The target is a tetratricopeptide repeat protein from Oscillatoriophycideae.

Target sequence: MAACNNAETLAPNDLNIKDSRGLVRALTGDNKGAIEDFQAFIQGTNNREAEERRQSWINDLENNQNPFTSEELDKLKKESESN

Starting nanobody, numbered sequentially along the chain: QVQLVESGGGLVQPGGSLRLSCAASGSSFRVIGRGWYRQAPGKQRELVAHIYSNGFANYADSVKGRFTISRDNAKNTVYLQMNSLKPEDTAVYYCNELIYSIRGGYVGIYDNDGSWGQGTQVTVSS

The two are predicted to dock like this:
């Protein structure tokens, strides 16, 4: 976790770093840190669909709901394999 | 080196219940959760359930409503409560850690191949 925090300090422009750290933070119980990372992703993207998806994740985390179901994680895995 | 020890298996009649335990000596680097898997003779190992460090759990469709995964952080132990057991639940049940890696901005979640336990046999037979 400390390395992820240091990465934000050193490379603030990398949207993929924010996404990855946010996901790990959420799955390890750091909802506040996850929300901050997803908000930073939203600020840096021009993709409305990607923005809406991260906003949905933020809303779930703010309501103590898990946005990262096995279905959602499977979708993310398949998307990474397509790219 | 993390050691995982499964226990609680046995022979039970259909409709019965068993509770499996997975005790761990510590945690691997980048651990994000723990999971239960099973392997029946002649079949590939399949996911049964996993629980993330944040407490959220996911289940295979075949066990939803019958099995419950839970954790006791003080004992570093994860449990699988198995109710309404069926003959098709017969298998060796394994515990493992879930670990993450980050590549190109994507988080991969993987089994820790170095931490598979010996397994515990569950047999459901009349």
């Amino acid at each position: 976790m400390a390395a992820c925090n240091n990465a934000e300090t050193l490379a603030p422009n990398d949207l993929n770093i924010k996404d990855s750290r946010g996901l790990v933070r959420a799955l390890t119980g750091d909802n506040k840190g996850a929300i901050e990372d997803f908000q930073a992703f939203i600020q840096g993207t021009n993709n409305r669909e990607a923005e809406e998806r991260r906003q949905s994740w933020i809303n779930d985390l703010e309501n103590n709901q898990n946005p990262f179901t096995s279905e959602e994680l499977d979708k993310l895995k398949k998307e990474s394999e397509s790219n | 080196q993390v050691q995982l020890v499964e226990s609680g298996g046995g022979l039970v009649q259909p409709g019965g219940s068993l509770r499996l335990s997975c005790a761990a000596s510590g945690s691997s680097f980048r651990v994000i959760g723990r999971g239960w898997y099973r392997q029946a003779p002649g079949k590939q190992r399949e996911l049964v359930a996993h629980i993330y460090s944040n407490g959220f759990a996911n289940y295979a469709d075949s066990v939803k409503g019958r099995f419950t995964i839970s954790r006791d952080n003080a004992k570093n132990t994860v449990y699988l409560q198995m109710n309404s057991l069926k003959p098709e639940d017969t298998a060796v049940y394994y515990c493992n850690e879930l670990i993450y890696s980050i590549r190109g901005g994507y988080v991969g979640i993987y089994d820790n191949d170095g931490s598979w336990g010996q397994g515990t046999q569950v047999t459901v037979s009349s």

All structures and changes in binding described here are computed, not measured.

In round 1, what follows from editing the binder F to N at position 56, N to L at 58 and G to S at 105? In CDR2, F56 rests against target loop residues Q65 and N66, and N58 against T69, while the backbone of G105 in CDR3 hydrogen-bonds to target S20. The variant is far inferior by the score. It has no reliable predicted placement, so no single edit can be blamed, and the starting design remains the best design so far.

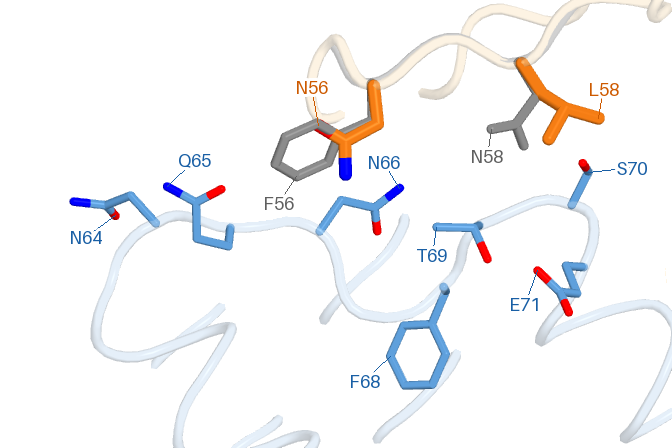
F to N at 56 and N to L at 58 are overlaid on the earlier pose near target Q65, N66 and T69, with old side chains gray, new ones orange and target residues blue. These views use one predicted model apiece and draw its polar contacts as dashes; the text follows the consensus of the predictions, so the two can differ.

What about round 2, with S to N at position 53, N to F at 54 and F to W at 56? Binder S53 touches target T28, N54 hydrogen-bonds to the backbone of target A26 and L27, and F56 meets Q65 and N66. The score is about level, and the edits are dropped. N53 loses steady contact, F54 lies against target L27 through G29 without the hydrogen bonds, and W56 also reaches L61 and P67. Added packing may offset the lost bonds.

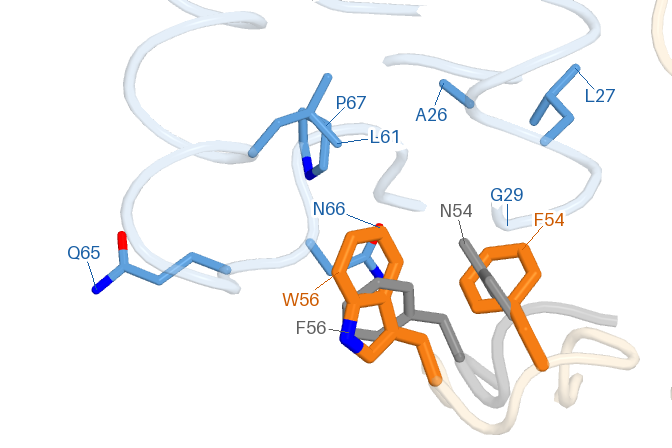
F to W at 56 and N to F at 54 appear with target L27, G29, L61 and Q65 to P67.

Round 3 combines Y to T at position 52, F to Y at 56 and Y to F at 100. How does it fare? Binder Y52 covers target L27 and L73, F56 meets the Q65 loop, and Y100 in CDR3 touches target V24. By the score it is greatly inferior, and no dependable pose emerges. Threonine may be too small to span both leucines, though the edits cannot be separated.

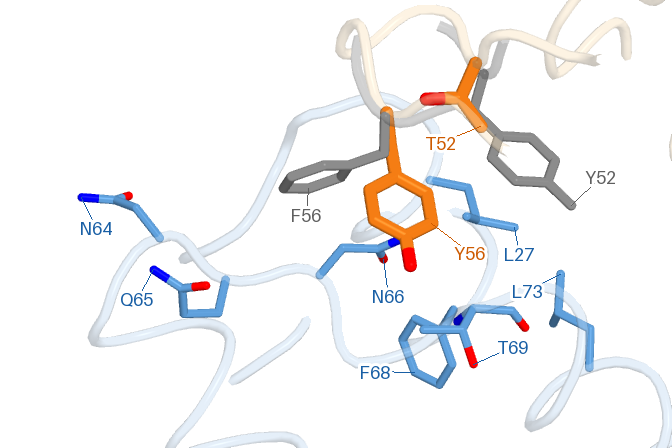
F to Y at 56 and Y to T at 52 are overlaid on the earlier pose near target L27, Q65, N66 and L73.

How does round 4 go, with S to N at position 53, G to R at 105 and I to H at 109? The old residues touch target T28, S20 and L73, respectively. This design is inferior by a wide margin, and its placement is uncertain. Crowding near S20 or a polar ring beside L73 could each contribute.

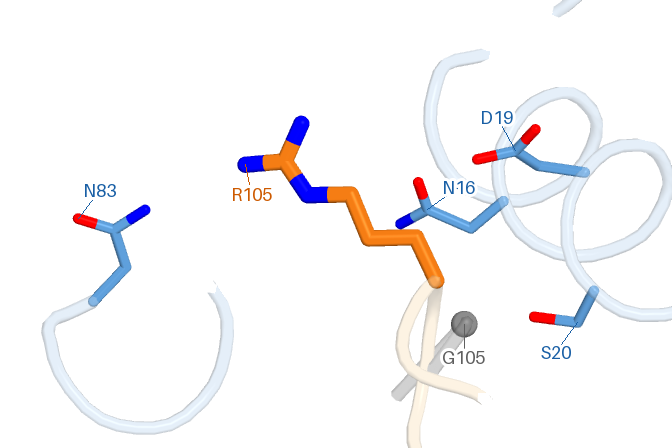
G to R at 105 is shown with target N16, D19, S20 and N83.

Round 5 makes one edit, F to G at position 56, removing the ring that lies against target Q65 and N66. What happens? The result is inferior by the score. The binder no longer settles into a trustworthy pose, which suggests that the ring helps seat CDR2 on this loop.

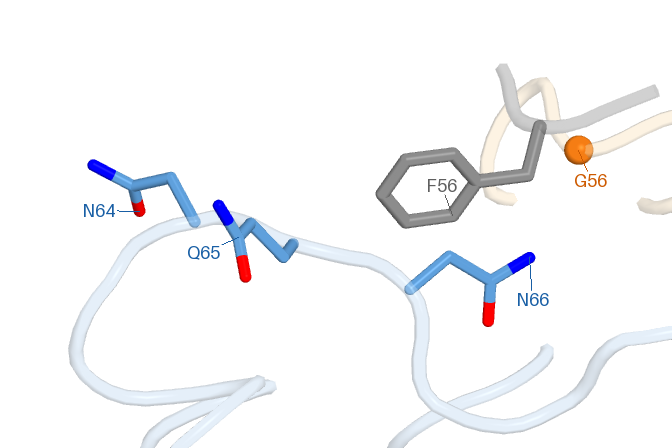
F to G at 56 is shown with target N64, Q65 and N66.

What does I to V at position 32 do in round 6? This CDR1 isoleucine touches L27 on a target helix. The score is essentially unchanged, and isoleucine stays. V32 still reaches L27, and binder I109 now does too, so a slightly smaller nonpolar side chain seems sufficient.

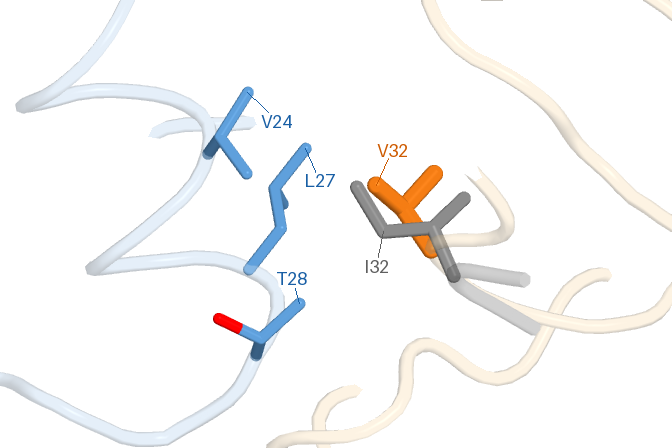
I to V at 32 appears beside target V24, L27 and T28.

Round 7 brings F to R at position 56, N to L at 58 and Y to T at 106. What is the effect? Binder F56 and N58 lie along the target loop from Q65 to T69, while Y106 touches target S80 and hydrogen-bonds to N83. The variant proves far inferior by the score, with no credible pose. Removing aromatic rings from two separate patches may be too much, but neither loss is isolated.

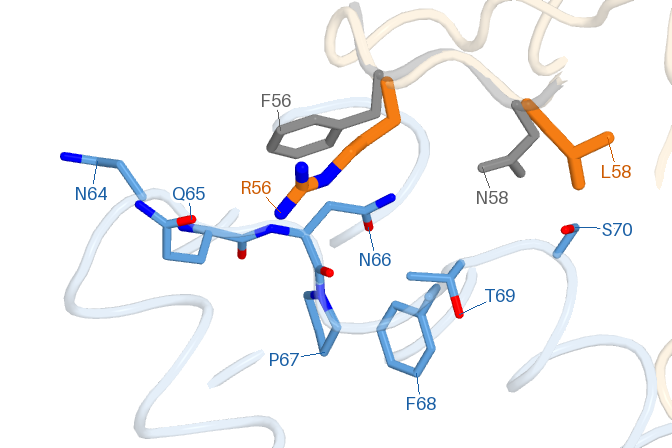
F to R at 56 and N to L at 58 are overlaid on the earlier pose along target N64 to S70.

In round 8, how does F to Y at position 56 compare, adding a hydroxyl to the ring beside target Q65 and N66? It is inferior by the score. Y56 hydrogen-bonds to the backbone of Q65 and still touches N66, but binder I102 and I109 lose their packing against target S20 and L73. Accommodating the hydroxyl may disturb the fit elsewhere.

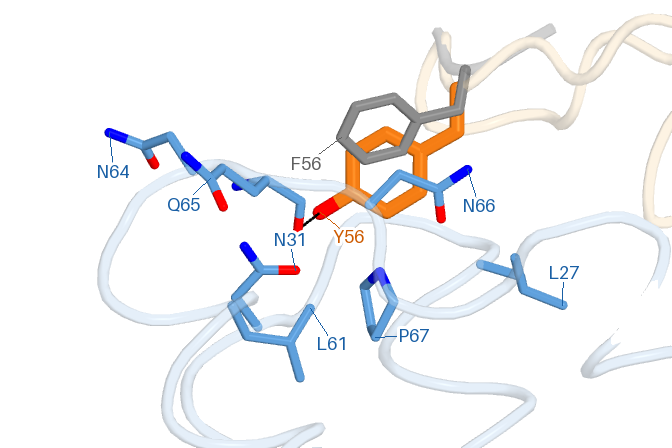
F to Y at 56 is shown with target L61, Q65, N66 and P67.

Round 9 tries I to L at position 32, where the binder touches target L27. Does the score move? It stays about even, and the edit is not kept. L32 contacts both V24 and L27 on the target. As with valine, nonpolar character appears to matter more than exact shape.

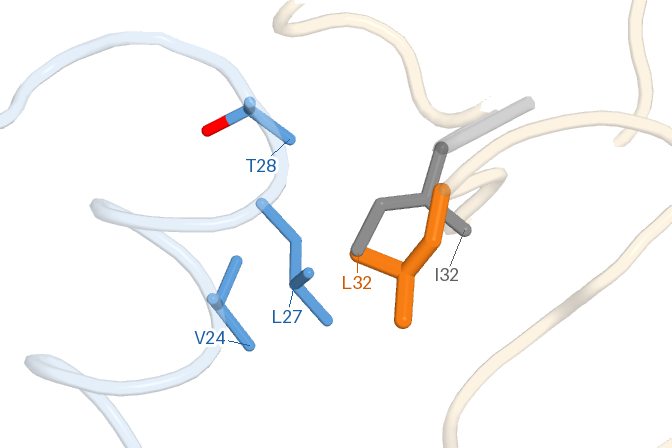
I to L at 32 appears beside target V24, L27 and T28.

What comes of Y to F at position 52 in round 10? The tyrosine bridges L27 and L73, on separate target helices. The variant is superior by the score and becomes the best design so far. F52 keeps both contacts, binder S53 gains a backbone hydrogen bond with L27, and F56 reaches target N64, although I32 and I102 lose some packing. A ring without a hydroxyl probably suits this greasy patch better.

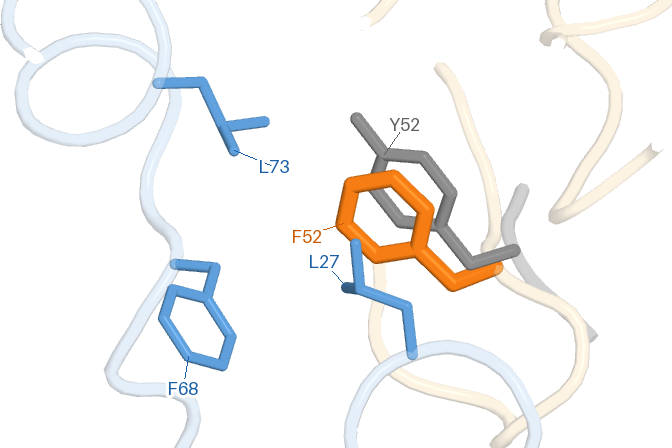
Y to F at 52 is shown with target L27, F68 and L73.

Round 11 builds on that design with I to L at position 32, F to R at 52 and I to V at 102. Where does it land? Binder I32 now touches target T28, F52 covers the two leucines, and I102 grazes target S20. By the score it is far inferior. The pose shifts: R52 leaves L73 and hydrogen-bonds to target N66 and F68, V102 loses contact, and binder S53 and N54 lose their bonds to the target backbone. Since L32 was tolerated earlier, the charge on the leucine patch is a likely, though unproven, cause.

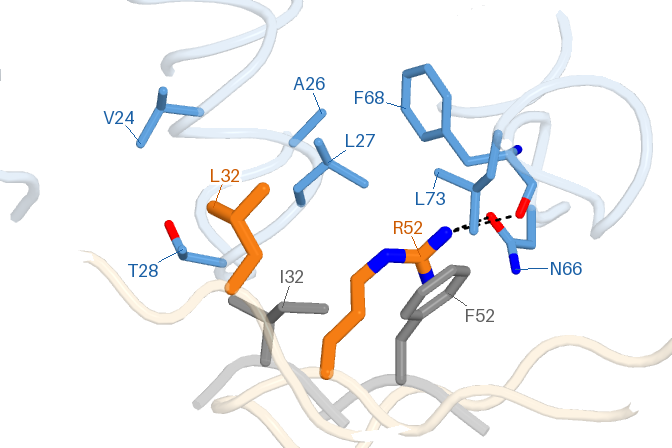
F to R at 52 and I to L at 32 appear with target L27, N66, F68 and L73.

How about G to L at position 104 in round 12? This CDR3 glycine only brushes target N16. The score is about the same, so glycine stays. L104 makes faint contact with target N16 and N83, and while neighboring contacts rearrange, the leucine seems to find little to bury itself against.

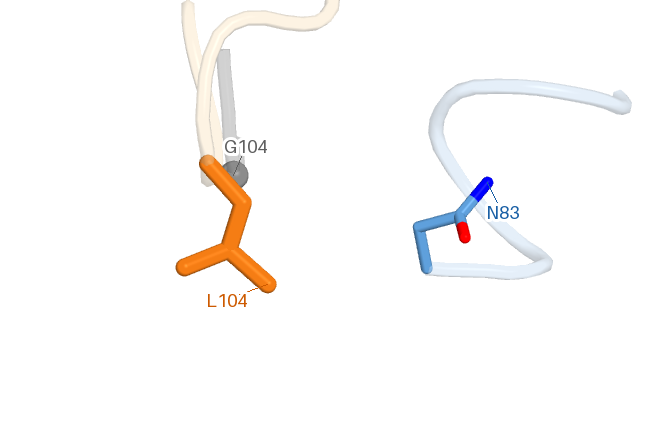
G to L at 104 is shown with target N83.

In round 13, what follows from F to S at position 56, whose ring lies along target N64, Q65 and N66? The design is inferior by the score. S56 hydrogen-bonds to N66, but binder N58 loses its own bond to that residue, and the contacts with N64 and Q65 go. A small polar group apparently cannot replace the broad surface of the ring.

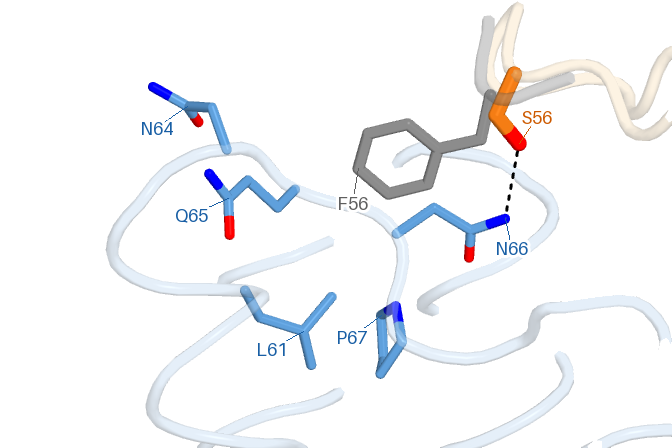
F to S at 56 appears with target L61 and N64 to P67.

Round 14 joins F to Y at position 56, I to L at 109 and G to D at 114. How do they do together? Binder F56 lines the Q65 loop, I109 skims target L23, L27 and L73, and G114 has no lasting contact. The combination is heavily inferior by the score. Y56 again bonds to the backbone of Q65, L109 touches L73, and D114 stays clear of the target. Tyrosine was already costly alone, but the contacts do not explain the larger drop.

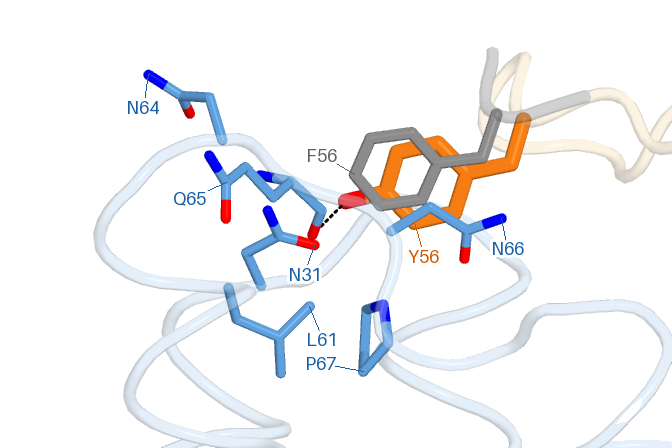
F to Y at 56 is shown with target L61, Q65, N66 and P67.

What does round 15 yield, with S to N at position 53, N to G at 54 and G to D at 108? Binder S53 and N54 both form backbone hydrogen bonds with target L27, S53 touches T28, N54 also bonds to A26, and G108 makes no regular contact. The variant is far superior by the score, and all three edits enter the best design so far. N53 only grazes the target, G54 keeps its backbone bond to L27, and D108 hydrogen-bonds to target S80. Binder I32 gains contact with V24 and L27, and F56 trades N64 for L61. Glycine may let CDR2 settle closer while aspartate secures CDR3, but the credit cannot be divided.

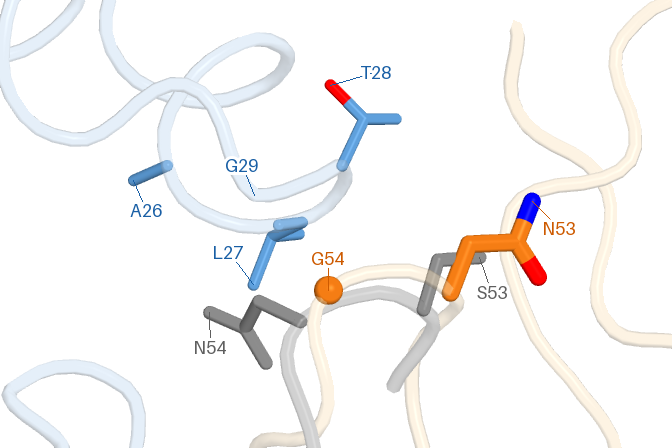
N to G at 54 and S to N at 53 appear with target A26 to G29.

Round 16 makes the edit I to N at position 32, which now nestles against target V24, L27 and T28. What results? By the score, the design is far inferior. N32 holds no stable contact, binder Y100 loses V24, and R103 loses its bonds to target S80. Given that valine and leucine were tolerated, a polar amide probably fits this largely nonpolar spot poorly.

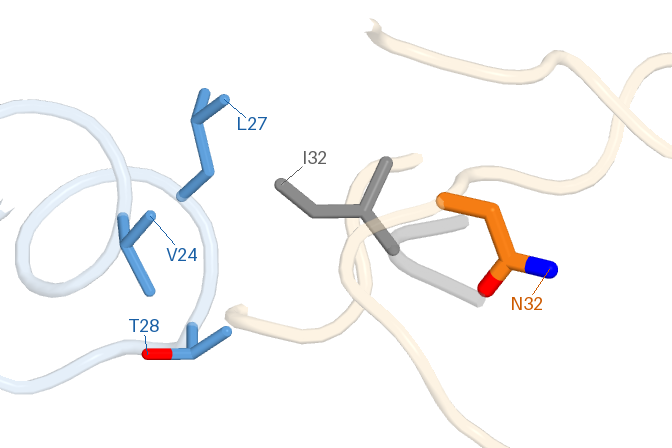
I to N at 32 is shown with target V24, L27 and T28.

In round 17, what does G to K at position 104 do, where glycine lightly touches target N16 and S20? The score is little changed, and the edit is set aside. K104 hydrogen-bonds to target N16 through its own backbone, and also bonds to the backbone of N83. Such exposed bonds may offer little over bonds to water.

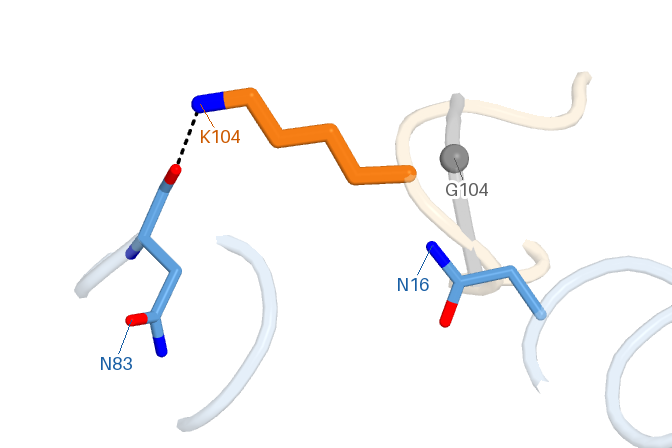
G to K at 104 appears with target N16 and N83.

Round 18 applies G to L at position 104 to the best design so far, replacing the same glycine near target N16 and S20. How does it compare? It is on a par by the score and is not adopted. L104 again just brushes N16 and N83, consistent with a tolerant position at the rim of the interface.

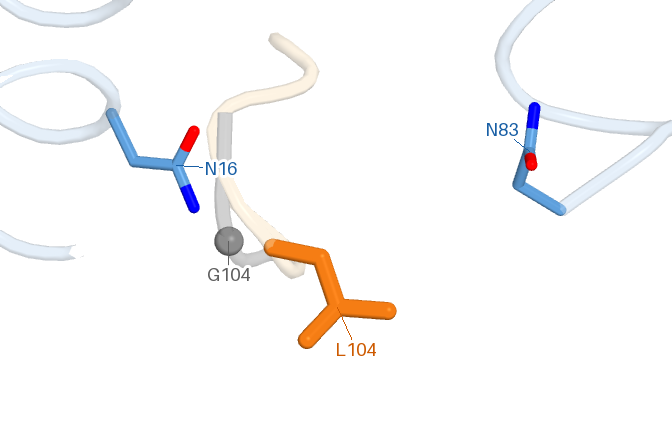
G to L at 104 appears with target N16 and N83.

What happens in round 19 with I to W at position 109, which lightly contacts target L27 and L73? The variant is sharply inferior by the score. W109 lies against L73, and its backbone and binder D108 both bond to target K77, but binder I32 loses V24 and L27, and R103 loses a bond to S80. The bulky ring may push the binder off its main patch.

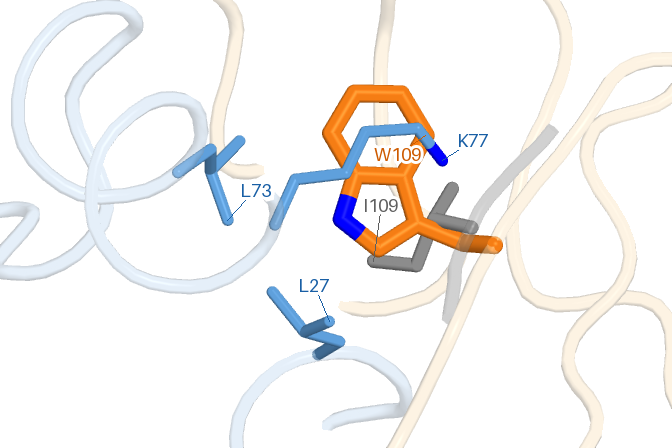
I to W at 109 is shown with target L27, L73 and K77.

The best design overall comes from round 15 and is far superior to the start by the score, with a confidently predicted interface. It carries Y to F at position 52, S to N at 53, N to G at 54 and G to D at 108.

Final sequence: QVQLVESGGGLVQPGGSLRLSCAASGSSFRVIGRGWYRQAPGKQRELVAHIFNGGFANYADSVKGRFTISRDNAKNTVYLQMNSLKPEDTAVYYCNELIYSIRGGYVDIYDNDGSWGQGTQVTVSS

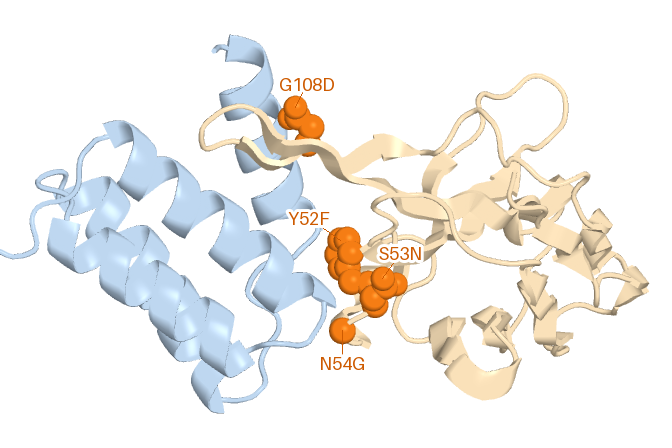
The whole final complex has the target in pale blue, the binder in pale orange and the side chains that differ from the start as orange spheres.

The predictions favor nonpolar cover for target V24, L27 and L73: an aliphatic side chain at binder position 32 and phenylalanine at 52, with Y100 and V107 also meeting V24. They favor phenylalanine at 56 against target L61 and the Q65 to P67 loop, with binder N58 hydrogen-bonding alongside; tryptophan was tolerated there, but only tested with other edits.

The favored design also keeps a backbone bond from binder G54 to target L27, and places polar groups from R103, Y106 and D108 against target S80 and N83. G54 and D108 are supported only as a set with N53, while position 104 accepts glycine, leucine or lysine.

The predictions argue against asparagine at 32, glycine, serine or tyrosine at 56, and tryptophan at 109. Less certainly, they disfavor threonine or arginine at 52 and other replacements at 109. On this target, an extra hydrogen bond is not expected to make up for lost nonpolar packing.